The binder in this run covers a patch of strands and flanking loops on a DUF4362 domain-containing protein from Bacillales. That surface mixes acidic side chains with greasy and aromatic ones, and the binder is a 74-residue helical miniprotein. Every structure and outcome here comes from computation, with no assay behind it.

Target sequence: MKKYYVAILICIFFISGCQQNQVTPKITYVSGSVQEDYQPSPEDIVNKHGDITNLETFQIFKDNIDHGESDEIRIVTYTEEGDPMIHELLYDGKLIHSTEDTTRDHFGSGSINSISCESLEAEDKAERTDYYLSGCTNQSNGPLVLVIWK

Starting binder: QESEEERFRRKYLEARERVRQLRERNRQQGGQLSPEELREQIRQIFHEAYQELGIQSSLEFEQRLQFLREAYQQ

Backbone model:
């Protein structure tokens, strides 16, 4: 009985398994991605007019930069009409590489702009903390990154 | 005389009220506008505000909006 049962399992597996080993890597044929709006990843920081998802991820990024540890985040900010704008920040251990992607915005021309900066600064006030890049290429004051109200 | 910051606040609040009224009219009319049509009209309301303020991009507008507490008390 065990040999007969094993033989049956092998035959079933051979017939089914071989046919289902078709290469999902034929996704190379599917990389024609649709022009859809951006879908936030679970780790993305999402800012809907001060309603910030994953704020702790941003704070960890700031702490990592302050301690010289490389890290990377993505901040997704929505316009009032619901268009996503993407701001990626990569700290490589020395510089912060900032890329702002507004190509999904329906007002004006979208663009992709990249700069490199020396630091992420926090200006702590009674009512809010303003986070901005500093020591950027060809400019002493870089773009605002995030405002967090208390 | 109205400061630039006061003018921004006023134009934003005016646009937000226009959007509220648009949504209410659409609801009272049984949702005659599709979600996409509604979004397009909201876009036009804010784009008029951008133009009146001399703002060149949504990014510029949203960055200035972050300094306005009223934006977070909806």
């Amino acid at each position: 009985m065990k040999k007969y049962y094993v033989a049956i399992l092998i035959c079933i597996f051979f017939i089914s398994g071989c046919q289902q080993n078709q290469v999902t890597p034929k996704i190379t044929y599917v990389s024609g991605s649709v022009q859809e709006d951006y879908q936030p990843s679970p780790e993305d920081i999402v800012n809907k007019h001060g309603d910030i998802t994953n704020l702790e991820t941003f704070q960890i990024f700031k702490d990592n930069i302050d301690h010289g540890e490389s890290d990377e985040i993505r901040i997704v900010t929505y316009t009032e009409e619901g268009d996503p704008m993407i701001h990626e920040l990569l700290y490589d251990g020395k510089l912060i590489h900032s890329t702002e992607d507004t190509t999904r915005d329906h007002f004006g021309s979208g663009s992709i702009n990249s700069i490199s900066c020396e630091s992420l600064e926090a200006e702590d006030k009674a009512e809010r903390t303003d986070y901005y890049l500093s020591g950027c290429t060809n400019q002493s004051n870089g773009p605002l990154v995030l405002v967090i109200w208390k | 005389q109205e400061s630039e910051e006061e003018r921004f606040r006023r134009k934003y609040l005016e646009a937000r009220e226009r959007v509220r009224q648009l949504r209410e009219r659409n609801r009272q009319q049984g949702g005659q506008l599709s979600p996409e049509e509604l979004r397009e009209q909201i876009r036009q309301i804010f784009h008029e505000a951008y133009q009146e303020l001399g703002i060149q991009s949504s990014l510029e507008f949203e960055q200035r909006l972050q300094f306005l507490r009223e934006a977070y008390q909806q």

Each variant mutates the binder and is compared with the running best, initially the starting design.

## Positions 58 and 67

On the binder's third helix, S58 hydrogen-bonds to target D105, and F67 rests against target R128, L144 and V147. Would you expect S58->P/F67->I to help this binder engage the target?

Prediction: No, it should hinder engagement severely. No reliable bound arrangement emerges. Proline lacks serine's hydroxyl and isoleucine lacks the ring, so either could be responsible.

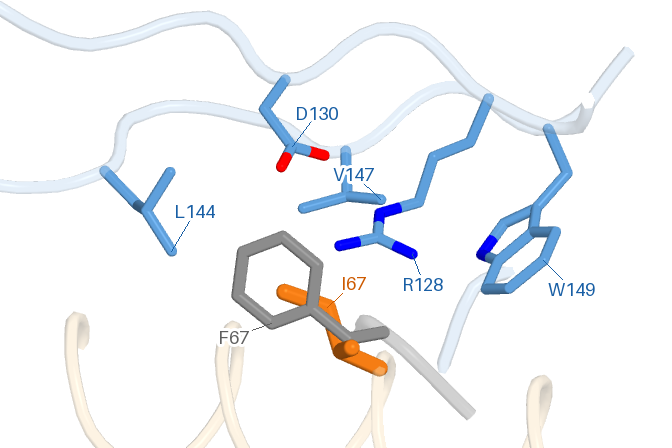
F67->I near target R128, L144 and V147, with the old side chain gray, the new one orange and target residues blue. Dashes in these pictures mark polar contacts in a single prediction; only those that persist from model to model count as bonds in the text.

## Positions 42 and 46

In the second helix, I42 touches target E81 and F46 touches target E80. Does I42->L/F46->D compromise binding relative to the running best?

Prediction: Yes, it compromises it. The binder sits differently, with both new residues meeting target S109. Repulsion between the aspartate and the target's two glutamates may drive the move.

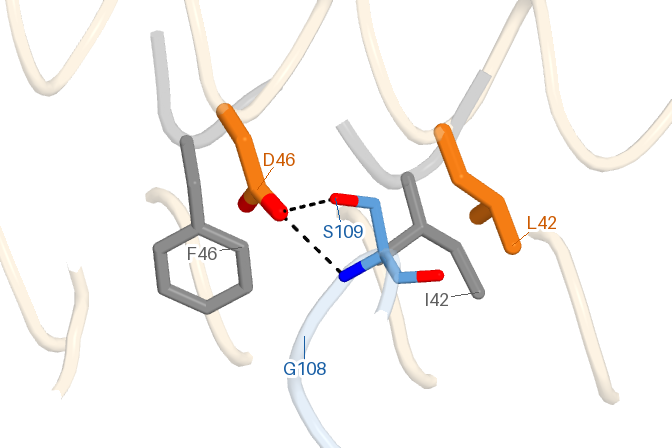
I42->L/F46->D near target G108 and S109, with the old binder laid onto the new pose.

## Positions 51 and 63

Q51, in the second helix, has no lasting target contact, while Q63, in the third, grazes target E100 and L144. How does Q51->R/Q63->R look for binding?

Prediction: Promising, as binding improves. R51 lies against target F107, and R63 forms a salt bridge with target E100 while leaning on L144. Long, positive side chains plausibly suit this mix of acid and grease. Both mutations enter the running best.

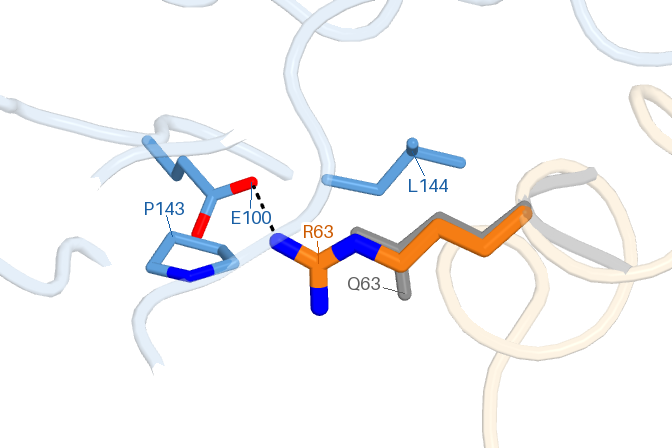
Q63->R beside target E100, P143 and L144.

## Positions 47, 51 and 72

H47 hydrogen-bonds to target E81 and touches H106 and F107. Binder R51 also meets F107, and Y72, in the fourth helix, covers target G50 and W149. For H47->I/R51->M/Y72->S, which way does binding move, if at all?

Prediction: Downward, as binding deteriorates. I47 keeps only target F107, and M51 makes no stable contact. S72 retains both neighbors, so the second-helix losses are the likelier cause.

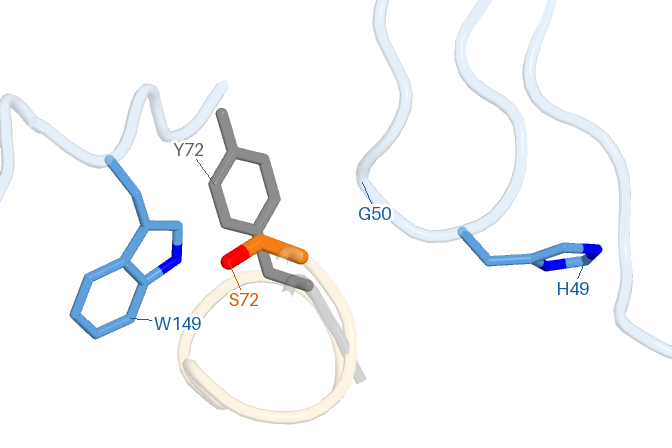
Y72->S beside target H49, G50 and W149.

## Positions 46 and 62

F46 touches target E80. In the third helix, E62 sits against target T79 and M85 and hydrogen-bonds to E80's backbone. Should F46->W/E62->V help the binder engage?

Prediction: Yes, it should help. W46 spans target E80 and E81, while V62 keeps M85. The broader ring and the removal of a negative charge near E80 may both contribute. Both are carried forward.

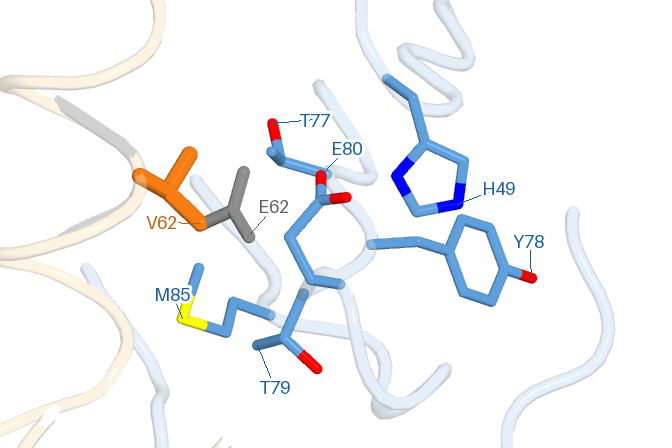
E62->V near target T79, E80 and M85.

## Positions 39 and 50

Within the second helix, R39 now has no persistent partner, while Y50 hydrogen-bonds to target E81 and rests on F107. Does R39->Y/Y50->D compromise binding?

Prediction: Yes, badly. The binder can no longer be placed with confidence. An aspartate facing target E81 is the natural suspect, though its effect is not isolated.

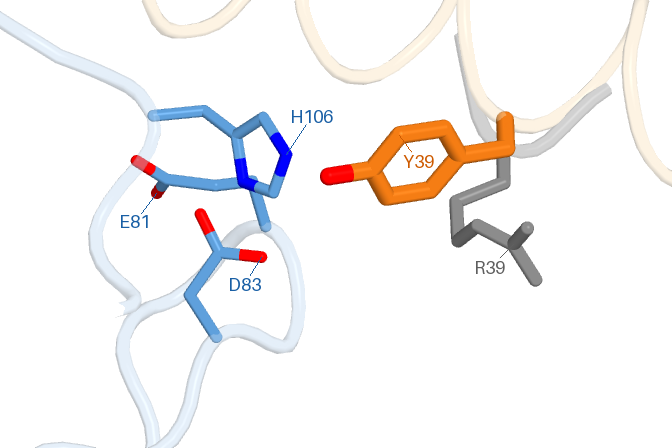
R39->Y near target E81, D83 and H106, with the variant laid onto the earlier design's pose.

## Positions 37, 50 and 66

E37, in the second helix, holds no target residue, and Y50 meets target E81 and F107. In the third helix, Q66 touches target L144 and V147 and hydrogen-bonds to V147's backbone. How does E37->Q/Y50->K/Q66->M look?

Prediction: Promising, with stronger binding. K50 forms a salt bridge with target E81 and keeps F107. M66 gives up the bond to target V147 but adds L146 to its hydrophobic neighbors, while Q37 stays unengaged. Better matching of charge and of greasy surface probably explains the gain. All three join the running best.

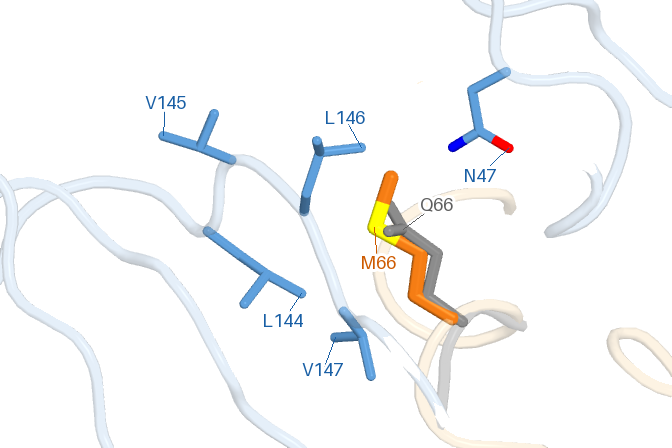
Q66->M against target L144, L146 and V147.

## Positions 71 and 72

In the fourth helix, A71 brushes target H49, and Y72 lies on target G50 and W149. Which direction does binding take with A71->N/Y72->S?

Prediction: Neither, as it stays about level. N71 makes only glancing contacts, and S72 still reaches target W149. The tyrosine ring seems dispensable, but the running best stands.

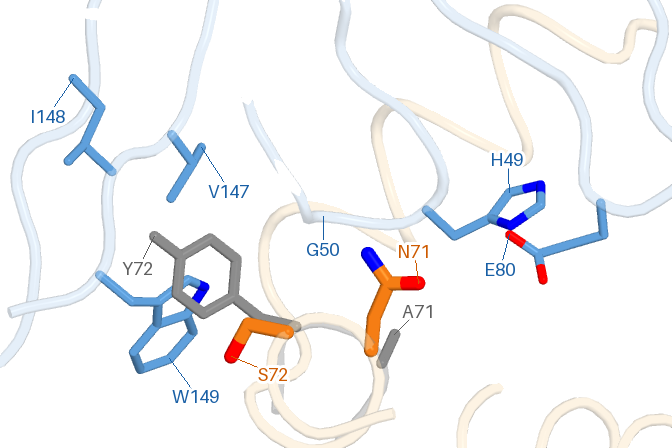
A71->N/Y72->S near target H49, G50 and W149.

## Positions 50 and 67

K50 pairs with target E81 and touches F107, while binder F67 meets target R128, L144 and V147. Would you expect K50->A/F67->I to help engagement?

Prediction: No, it should hinder it. A50 loses the salt bridge, and I67 keeps only target R128. Either the missing charge or the reduced hydrophobic cover could account for the decline.

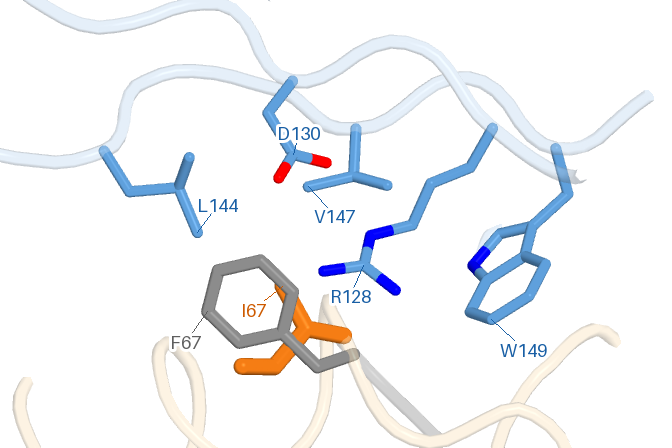
F67->I near target R128, L144 and V147.

## Positions 12 and 57

Y12, in the first helix, leans on target E80, and the loop residue S57 skims target F107. Does Y12->H/S57->F compromise binding?

Prediction: Yes, by a wide margin. H12 hydrogen-bonds to target E80 and F57 grazes target S109, but the binder shifts, losing contacts with target M85, E100 and W149. A bulky ring in this loop may unseat it, though position 12 could also matter.

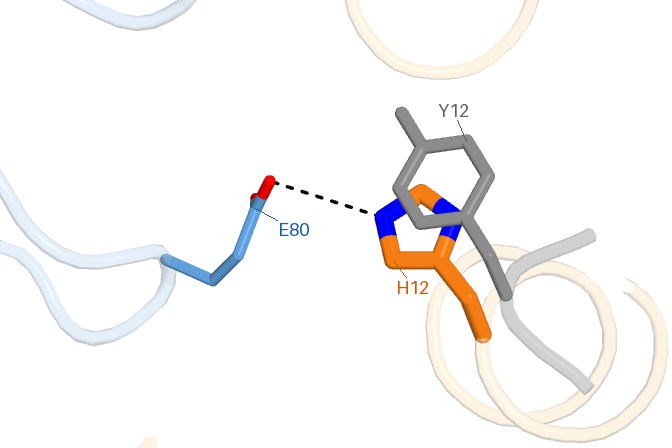
Y12->H beside target E80.

## Positions 56 and 66

The loop residue Q56 brushes target F107 and G108. Binder M66 nestles against target L144, L146 and V147, and its backbone bonds to W149. How does Q56->Y/M66->I look for binding?

Prediction: Poor, as binding deteriorates. Y56 remains peripheral. I66 loses target L146, and binder R63 and F67 shed contacts too. Branched isoleucine probably fits this spot less well than long, flexible methionine.

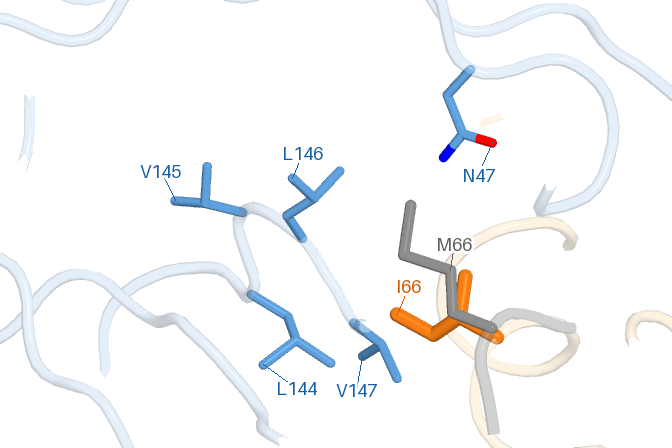
M66->I near target L144, L146 and V147.

## Positions 67 and 69

F67 sits against target R128, L144 and V147, and R69, in the fourth helix, touches target W149. For F67->Y/R69->K, what is the direction of any change?

Prediction: There is no clear change. Y67 keeps the same neighbors, and K69 adds a salt bridge with target E127. Both swaps preserve the side chain's character, which may explain the tie. Neither is kept.

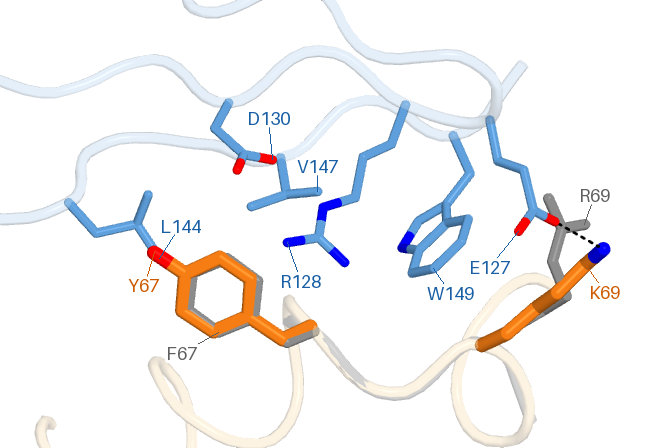
F67->Y/R69->K near target E127, R128, L144 and W149.

## Positions 43, 46 and 56

R43, in the second helix, forms a salt bridge with target D83 and touches E81 and H106. Binder W46 covers target E80 and E81, and Q56 skims target F107 and G108. Should R43->Y/W46->Y/Q56->E aid engagement?

Prediction: No, engagement seems unaffected. Y43 hydrogen-bonds to target D83, Y46 covers both glutamates, and E56 stays marginal. The tyrosines appear to be adequate stand-ins, and the running best remains.

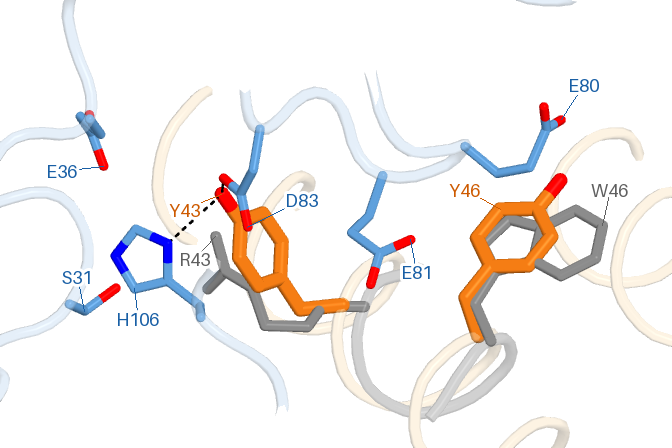
R43->Y/W46->Y near target E80, E81, D83 and H106.

## Positions 68 and 72

L68, just before the fourth helix, grazes target W149, and Y72 rests on target G50 and W149. Does L68->M/Y72->K compromise binding?

Prediction: No, it roughly matches the running best, which stays. Both replacements keep the old contacts, suggesting that this edge accepts varied chemistry.

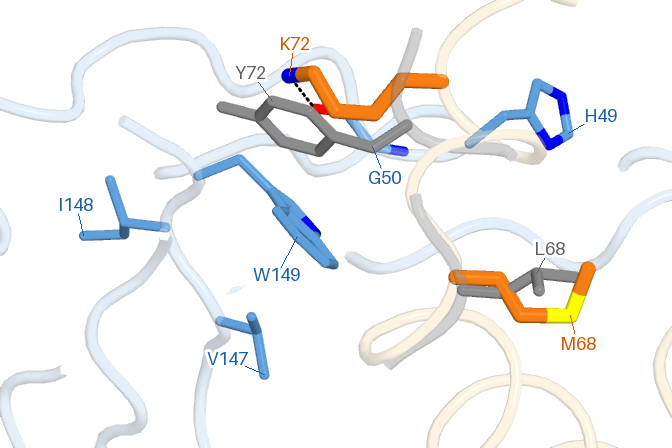
L68->M/Y72->K beside target G50 and W149.

## Positions 43 and 67

R43 engages target E81, D83 and H106, while binder F67 meets target R128, L144 and V147. How does R43->Q/F67->W look?

Prediction: Unremarkable, with binding essentially unchanged. Q43 keeps only target E81, and W67 trades target V147 for a hydrogen bond to D130. Either the salt bridge to D83 matters little or the tryptophan compensates. Neither mutation is adopted.

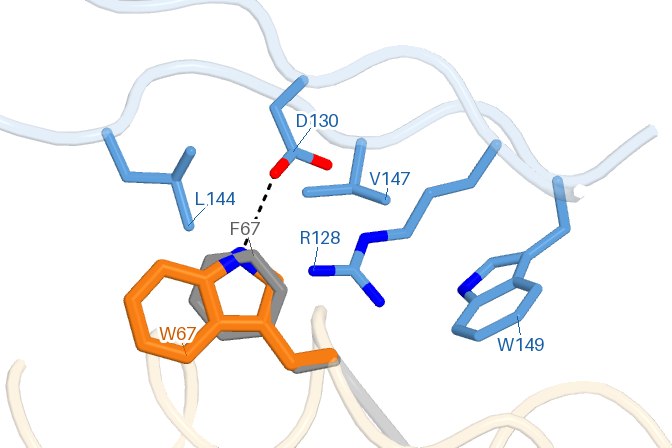
F67->W near target R128, D130 and L144.

## Positions 39, 43 and 61

R39 lacks a regular partner, R43 reaches target E81, D83 and H106, and F61, in the third helix, brushes target E80. Which way does R39->E/R43->K/F61->I move binding?

Prediction: Downward, as binding weakens. K43 keeps only target E81, and neither E39 nor I61 holds a contact. Glutamine at 43 lost the same partners in a neutral variant, so contacts alone do not explain this. Added negative charge near an acidic surface might contribute.

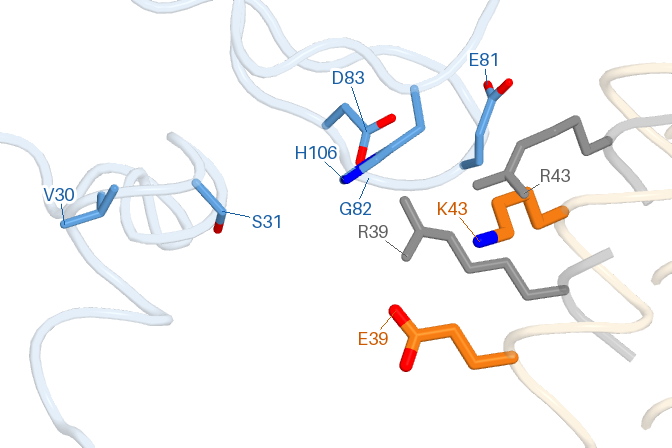
R39->E/R43->K near target E81, D83 and H106.

## Positions 62 and 63

V62 touches target M85. Binder R63 pairs with target E100 and both touches L144 and bonds to its backbone. Would you expect V62->T/R63->H to help?

Prediction: No, engagement seems about the same. T62, shaped much like valine, keeps target M85, and H63 still lies on target L144. The salt bridge to E100 therefore looks optional. The running best is unchanged.

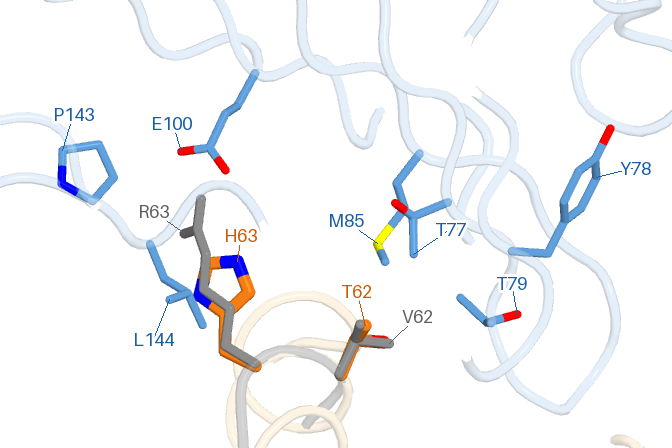
V62->T/R63->H near target M85, E100 and L144.

## What the target wants

The best design overall carries E37->Q/F46->W/Y50->K/Q51->R/E62->V/Q63->R/Q66->M. It is predicted to bind far better than the start, with a confidently modelled interface.

Final binder: QESEEERFRRKYLEARERVRQLRERNRQQGGQLSPEQLREQIRQIWHEAKRELGIQSSLEFVRRLMFLREAYQQ

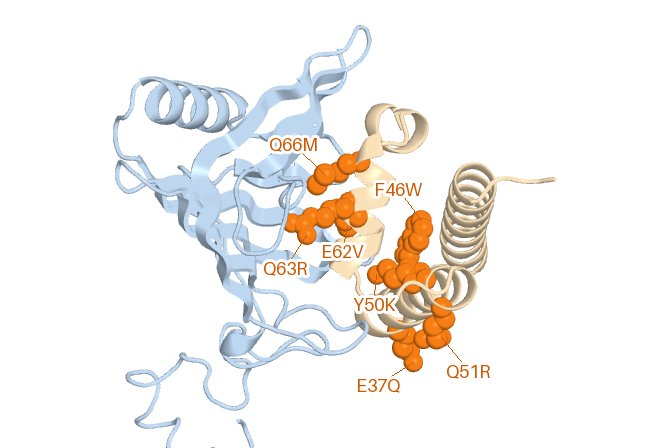
The whole final complex, with the target pale blue, the binder pale orange and side chains that differ from the start as orange spheres.

The binder's second and third helices carry most of the interface. Because mutations always came in groups, each position's preference is an inference.

Around target E80, E81 and F107, the predictions favor an aromatic at binder position 46, a hydrogen-bonding histidine at 47, lysine at 50 and arginine at 51. Along the target's strands, they favor a small, uncharged residue at 62 against M85, arginine or histidine at 63 against L144, methionine at 66 reaching L146, and an aromatic at 67 beside R128 and L144. Binder positions 43, 68, 69, 71 and 72 appear more forgiving.

The predictions argue against acids at 46 or 50, which face the target's glutamates, and against isoleucine at 66 or 67. Phenylalanine at 57 and proline at 58 also call for caution, since each appears in a variant with a large predicted loss of binding.